The target is ferrous iron transport protein A from Cellulomonas.

Target sequence: MDPVDPALAGVRAYLSHLDGCEVVVRTLSGREYTGPLSCLLSGNVVFVGPSGAAPCIRIDAVESVLLLRGQPGR

Starting antibody Fv, numbered sequentially along each chain: VH: QVQLKQSDAELVKPGASVKISCKASGYTSDFTFAHWVKQKPEQGLDWIGYIFPYLDATKYNEKFKDKVTLTADKSSSTASMHLNSLTSEDSAVYFCKRANDDDQYWGQGTTLTVSS VL: DILMTQSHKFMSTSVGDRVSITCKASQDVYKYVAWYQQKPGRSPKVLIYSASTRYTGVPDRFTGSGSGTDFTLTISNVQSEDLTDYFCQQSLHSPLTFGVGTKLELK

Predicted starting complex, target first:
Amino acid sequence: MDPVDPALAGVRAYLSHLDGCEVVVRTLSGREYTGPLSCLLSGNVVFVGPSGAAPCIRIDAVESVLLLRGQPGR
Amino acid sequence: QVQLKQSDAELVKPGASVKISCKASGYTSDFTFAHWVKQKPEQGLDWIGYIFPYLDATKYNEKFKDKVTLTADKSSSTASMHLNSLTSEDSAVYFCKRANDDDQYWGQGTTLTVSS
Amino acid sequence: DILMTQSHKFMSTSVGDRVSITCKASQDVYKYVAWYQQKPGRSPKVLIYSASTRYTGVPDRFTGSGSGTDFTLTISNVQSEDLTDYFCQQSLHSPLTFGVGTKLELK
Repeated sequence: MDPVDPALAGVRAYLSHLDGCEVVVRTLSGREYTGPLSCLLSGNVVFVGPSGAAPCIRIDAVESVLLLRGQPGR
Repeated sequence: QVQLKQSDAELVKPGASVKISCKASGYTSDFTFAHWVKQKPEQGLDWIGYIFPYLDATKYNEKFKDKVTLTADKSSSTASMHLNSLTSEDSAVYFCKRANDDDQYWGQGTTLTVSS
Repeated sequence: DILMTQSHKFMSTSVGDRVSITCKASQDVYKYVAWYQQKPGRSPKVLIYSASTRYTGVPDRFTGSGSGTDFTLTISNVQSEDLTDYFCQQSLHSPLTFGVGTKLELK
């Protein structure tokens, strides 16, 4: 796997680190999503919201992530 | 208006396999989750798992992992649940539910009876 | 697995009363709890999600409250059609889990 964009690789890694936590994700469009983070890295997406109901967000559309609650990494 | 139509009730013998389907009409999106829930008489609800059809991504309740396979056919807007190696413990009403963000829709339920 | 406990399997009430149904999570689920109504022979119907947000079309007499581990569904001015089953459900972590339900009956 060739990480062509180091900044994207960094965001992807940080999102993976926050998997299962409650977060605020701001997309490049300026829209914010709040809720439990679930990562599906094989599809380059995350879900932010209640499990099994959350909107699907492309990782490359993520501008910023704020940890609200939970234990990163496990 | 979104409506979920589940397949008809099934009466099957132990050891058989069955496929229960859930067809969406009105509005569907590959982005909506399709959940399956089991309800035995006078018992609570057991979450079986979901499929996210756009990515063909599944998540299973561990207690059903070896019993159930979830699939989706995007062209027909149909989610399906395959149950294998049926026993009397599999007799229940099975519901499908489609969910995305604030929206959710439920099927009418499918009764499965496993009888020797 | 997160256990959702509804301590009362049955509750008696009268039309016009106010009743509160409780649900306790075995660990912190923040606000990610929904309440469902289910009538005999029917599929569940969501009333409340995210602990306190009323689903579209649900009458104002249904209110949800709580966060963390303790959650309450309150029905004010109980109507005859409200005398049925209610389940809480958490959606913070898989597997999604439901309470065993509380049946609201006529006193």

All structures and binding effects described here are predicted by computation, not measured in a laboratory.

Q: Each round alters the parent sequence, the best design so far. Heavy Y50, in CDR-H2, packs against target G52. What does heavy Y50R do?

A: Predicted affinity decreases, and the model finds no reliable pose. A flat ring probably suits the exposed glycine backbone better than a flexible, charged side chain.

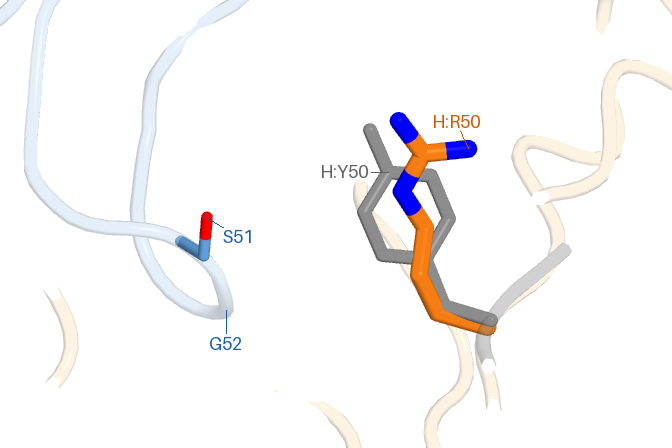
Heavy Y50R near target S51 and G52, with the old side chain gray, the new one orange and target residues blue. Dashes in these pictures mark polar contacts in a single prediction; the text follows the consensus of the predictions, so the two can differ.

Q: Heavy H35 hydrogen-bonds to the backbone of target G52, and heavy A99 rests on target A53. Heavy N100 grazes target A53 to P55, and light H93 grazes target G20. What follows from heavy H35A, A99K and N100W with light H93Q?

A: The predicted effect is strongly negative, with no dependable pose. Removing the hydrogen bond or crowding the target loop could be responsible, but the changes cannot be separated.

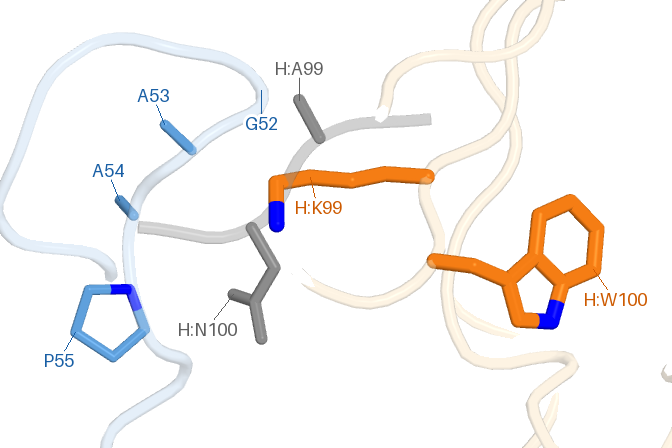
Heavy A99K and N100W beside target G52 to P55.

Q: Light Y30 lies against target E22 and R69, light S91 meets target P50 and the S51 backbone, and light L92 contacts target P36. How do light Y30R, S91F and L92F fare?

A: They are predicted to weaken binding greatly, and placement becomes uncertain. Arginine may repel target R69, or the added rings may not fit.

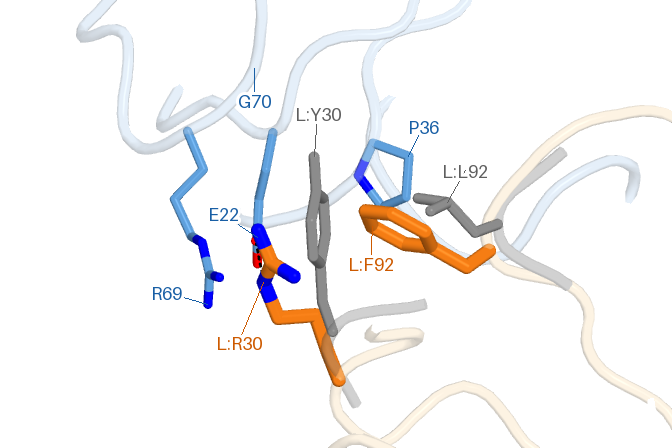
Light Y30R and L92F with target E22, P36, R69 and G70.

Q: Heavy N100, in CDR-H3, only brushes target A53, A54 and P55. What about heavy N100L alone?

A: Predicted affinity increases, and the change is kept. Leucine touches the same residues just as lightly, while light S94 gains a hydrogen bond to target S51. A nonpolar side chain may suit this alanine and proline stretch, though its contacts do not explain the gain.

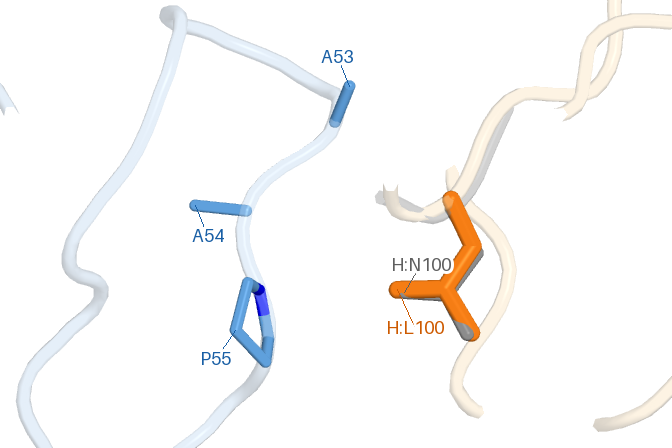
Heavy N100L beside target A53, A54 and P55.

Q: Heavy F33 contacts target F47, G52 and A53, and heavy F52 contacts target F47 and C56. Heavy H35 bonds to target G52, and heavy L100 skims the same loop. What do heavy F33I, H35S, F52Y and L100R do?

A: The variant is predicted to bind much worse and has no trustworthy pose. Losing two rings beside target G52 is one possible cause.

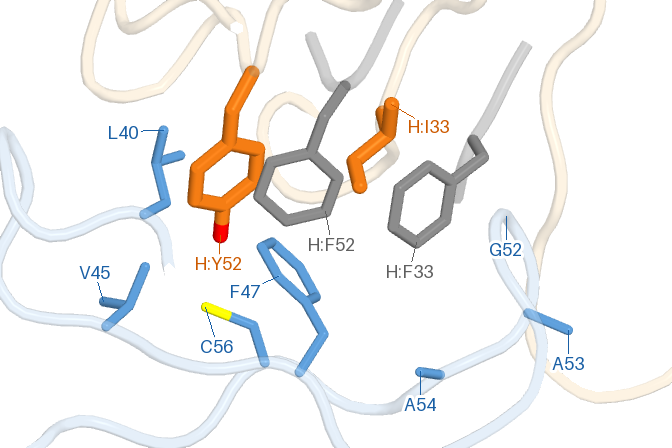
Heavy F33I and F52Y near target F47, G52, A53 and C56.

Q: Heavy F52 sits on target F47 and C56, and heavy L100 skims target A53 to P55. Heavy D101 and light S91 make backbone hydrogen bonds to target A53 and S51, respectively. What comes of heavy F52M, L100D and D101F with light S91K?

A: Predicted affinity decreases sharply. Both backbone bonds survive and heavy F101 reaches target P55, but heavy M52 loses target C56 and light S94 loses its hydrogen bond. Reduced packing and new charges near nonpolar residues may outweigh the added contacts.

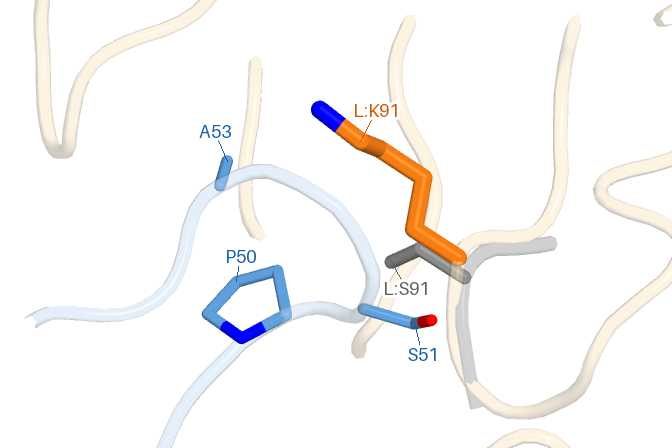
Light S91K with target P50, S51 and A53.

Q: Heavy F31 grazes target C56, and heavy F33 covers target F47, G52 and A53. Heavy D101 bonds to target A53 through its backbone, while heavy D102 has no lasting contact. How do heavy F31D, F33Y, D101Y and D102Y perform?

A: They are predicted to strengthen binding, and all four enter the parent sequence. Heavy Y33 gives up target F47 but hydrogen-bonds to the target A54 backbone. Heavy Y101 keeps its backbone bond, adds one to the target T34 backbone, and packs against target Y33, G49, P50 and P55.

Heavy Y102 takes over from the light chain on target P50, and heavy D31 makes no steady contact. Tyrosines plausibly help by covering prolines and pairing with exposed backbone, though this round cannot divide the credit.

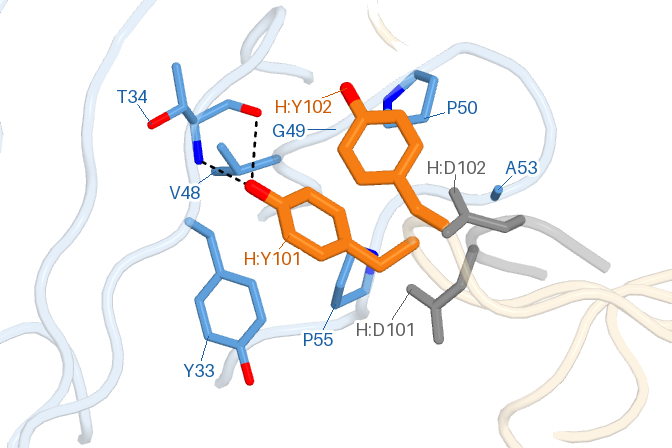
Heavy D101Y and D102Y among target Y33, T34, P50, A53 and P55.

Q: Heavy D56 and A57, in CDR-H2, and heavy D103, in CDR-H3, have no persistent target contacts. What is the effect of heavy D56G, A57L and D103E?

A: The design is more likely to bind, by the model, and all three changes carry forward. Only heavy L57 gains a contact, against target F47. Covering that hydrophobic ring is a plausible reason, though the other changes may contribute indirectly.

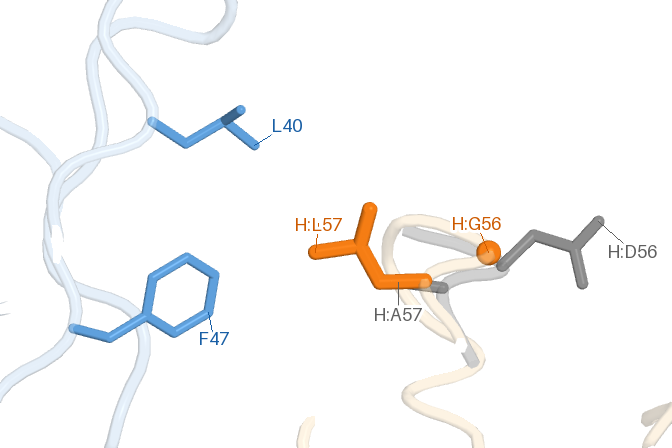
Heavy A57L and D56G near target L40 and F47.

Q: Heavy Y102 rests on target P50, light Y30 on target E22 and R69, and light L96 on target S51. What happens with heavy Y102W plus light Y30I and L96F?

A: The predicted effect is strongly negative. Heavy W102 makes no steady contact, and light I30 loses target E22, while light F96 still meets target S51. The two tyrosines probably fit their sites better than the replacements.

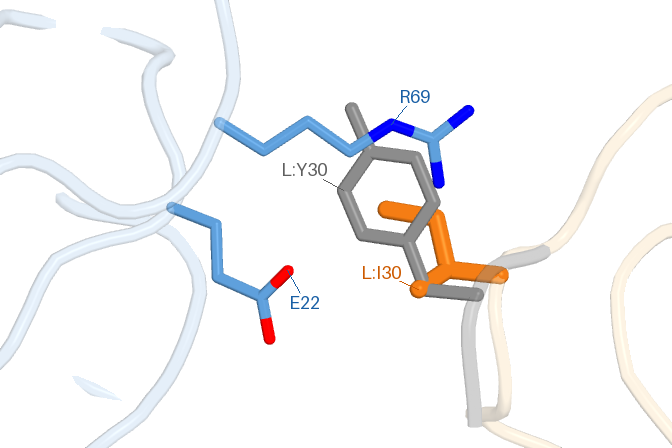
Light Y30I beside target E22 and R69.

Q: Light Y32, in CDR-L1, hydrogen-bonds to target E22 and lies against target G35 and P36. What does light Y32F do?

A: Predicted affinity decreases greatly, and no reliable pose remains. Only the hydroxyl is removed, suggesting that its bond to the glutamate anchors the light chain.

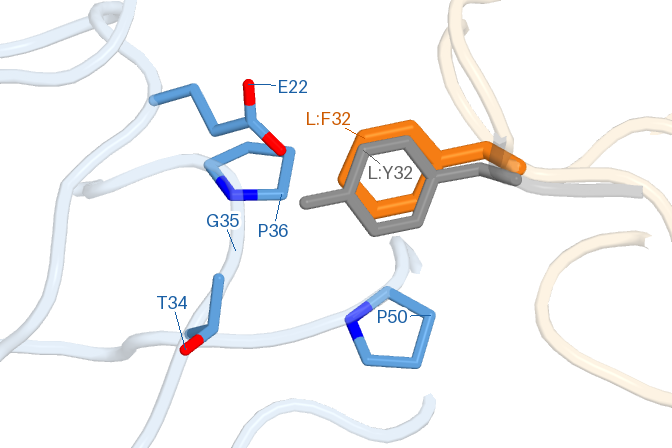
Light Y32F overlaid on the parent's pose, near target E22, G35 and P36.

Q: Heavy F52, in CDR-H2, packs against target F47 and C56. How does heavy F52R fare?

A: It is predicted to bind far worse. Arginine hydrogen-bonds to the target A54 backbone but gives up both packing contacts. A polar bond apparently cannot replace a ring on this hydrophobic patch.

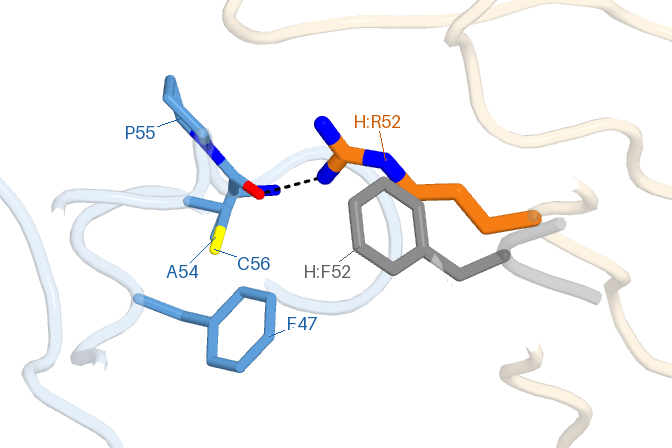
Heavy F52R with target F47, A54, P55 and C56.

Q: With heavy F52 again on target F47 and C56, what does heavy F52Y do?

A: Predicted affinity is essentially unchanged, so the parent sequence stays. Tyrosine keeps both contacts, suggesting that the ring matters and the hydroxyl adds little.

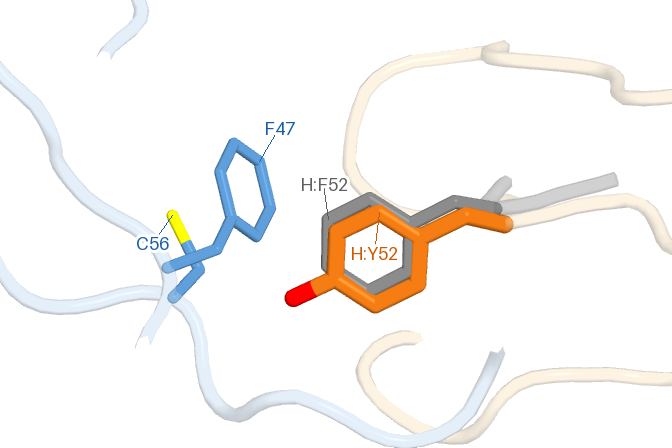
Heavy F52Y beside target F47 and C56.

Q: Heavy Y50 lies on target G52, heavy F52 on target F47 and C56, and heavy A99 now only grazes target A53. What follows from heavy Y50H, F52Y and A99S?

A: The predicted effect is about neutral, and none is kept. Heavy Y52 retains its contacts, while heavy H50 and S99 touch the target loop lightly. Heavy position 50 seems to tolerate a smaller ring, at least in this combination.

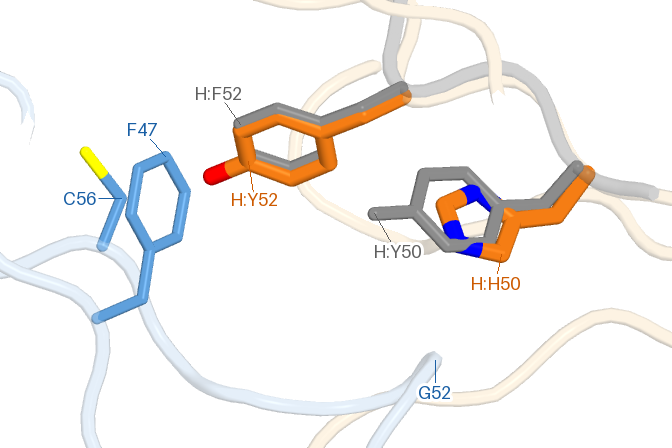
Heavy F52Y and Y50H with target F47, G52 and C56.

Q: Heavy F52 contacts target F47 and C56, which heavy L55 only brushes. Light S91 bonds to the target S51 backbone, and light S94 grazes that serine. What about heavy F52H and L55I with light S91R and S94V?

A: They are predicted to weaken binding. Heavy I55 packs on target F47 and light R91 on target P50, but heavy H52 hardly reaches the target. Its smaller, more polar ring may cover the hydrophobic patch poorly, though no change is isolated.

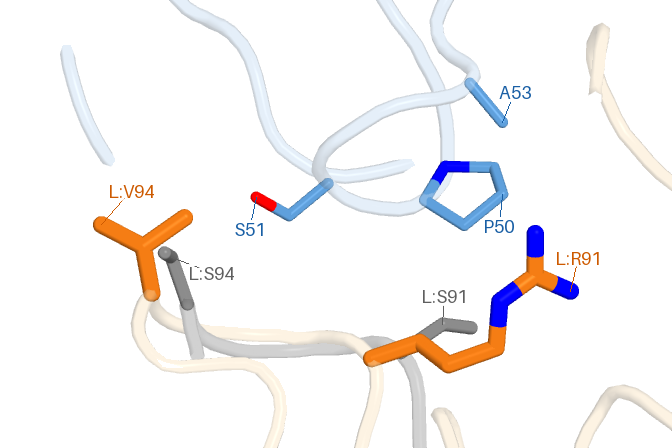
Light S91R and S94V near target P50, S51 and A53.

Q: Heavy Y33, in CDR-H1, lies along target G52 to A54 and hydrogen-bonds to the A54 backbone. What does heavy Y33F do?

A: Predicted affinity decreases steeply. The ring regains target F47, but the hydrogen bond disappears and heavy L100 stops packing on target P55. The hydroxyl probably helps hold the target loop in place.

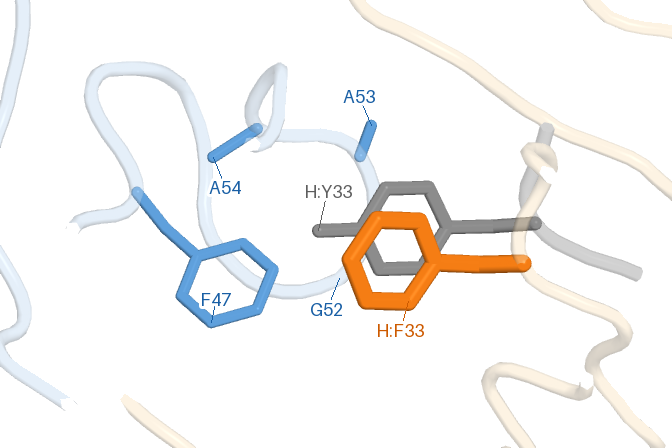
Heavy Y33F with target F47, G52, A53 and A54.

Q: Heavy Y33 bonds to target A54, light Y32 bonds to target E22, and light S94 brushes target S51. How does heavy Y33F combine with light Y32H and S94R?

A: The variant is far less likely to bind, by the model, and cannot be placed with confidence. It lacks both hydroxyls whose separate removal is costly, which probably explains the result.

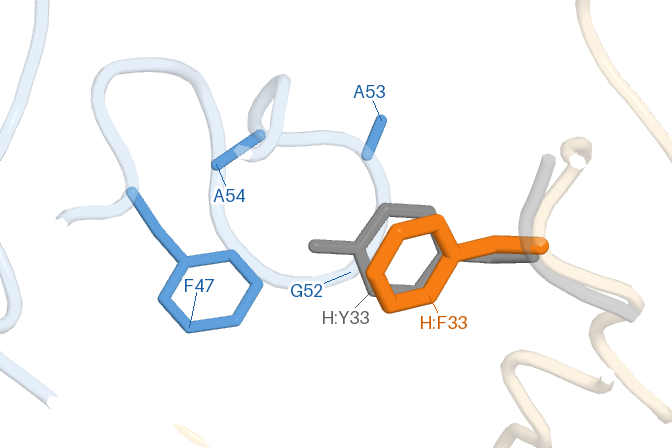
Heavy Y33F overlaid on the parent's pose, near target F47 and G52 to A54.

The best design comes from round 8 and carries heavy F31D, F33Y, D56G, A57L, N100L, D101Y, D102Y and D103E. It is predicted to bind far better than the start, with a confidently modelled interface.

Final sequence: VH: QVQLKQSDAELVKPGASVKISCKASGYTSDDTYAHWVKQKPEQGLDWIGYIFPYLGLTKYNEKFKDKVTLTADKSSSTASMHLNSLTSEDSAVYFCKRALYYEQYWGQGTTLTVSS VL: DILMTQSHKFMSTSVGDRVSITCKASQDVYKYVAWYQQKPGRSPKVLIYSASTRYTGVPDRFTGSGSGTDFTLTISNVQSEDLTDYFCQQSLHSPLTFGVGTKLELK

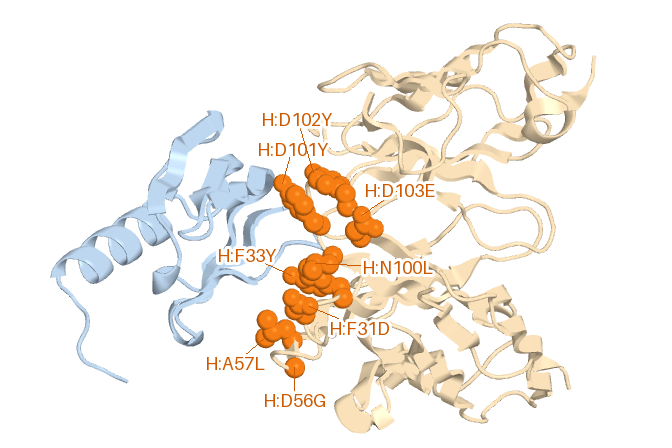
The final complex, with the target pale blue, the binder pale orange and side chains that differ from the start as orange spheres.

Against this target, the predictions favor surrounding the P50 to P55 loop with rings and backbone hydrogen bonds. The clearest needs are tyrosines at heavy 33, bonding to target A54, and light 32, bonding to target E22. Heavy Y101, Y102 and L100 cover the loop's prolines, while heavy H35 and Y50 meet target G52, and light S91 and L96 meet target S51.

At target F47 and C56, the predictions favor phenylalanine or tyrosine at heavy 52, with heavy L57 also on F47. Light Y30 packs against target E22 and R69, and light D28 forms a salt bridge with that arginine, though neither is tested alone. The predictions argue against removing either key hydroxyl or placing arginine at heavy 50 or 52. Lysine or arginine at light 91 and replacements for heavy H35 also merit caution, although they appear only in combinations.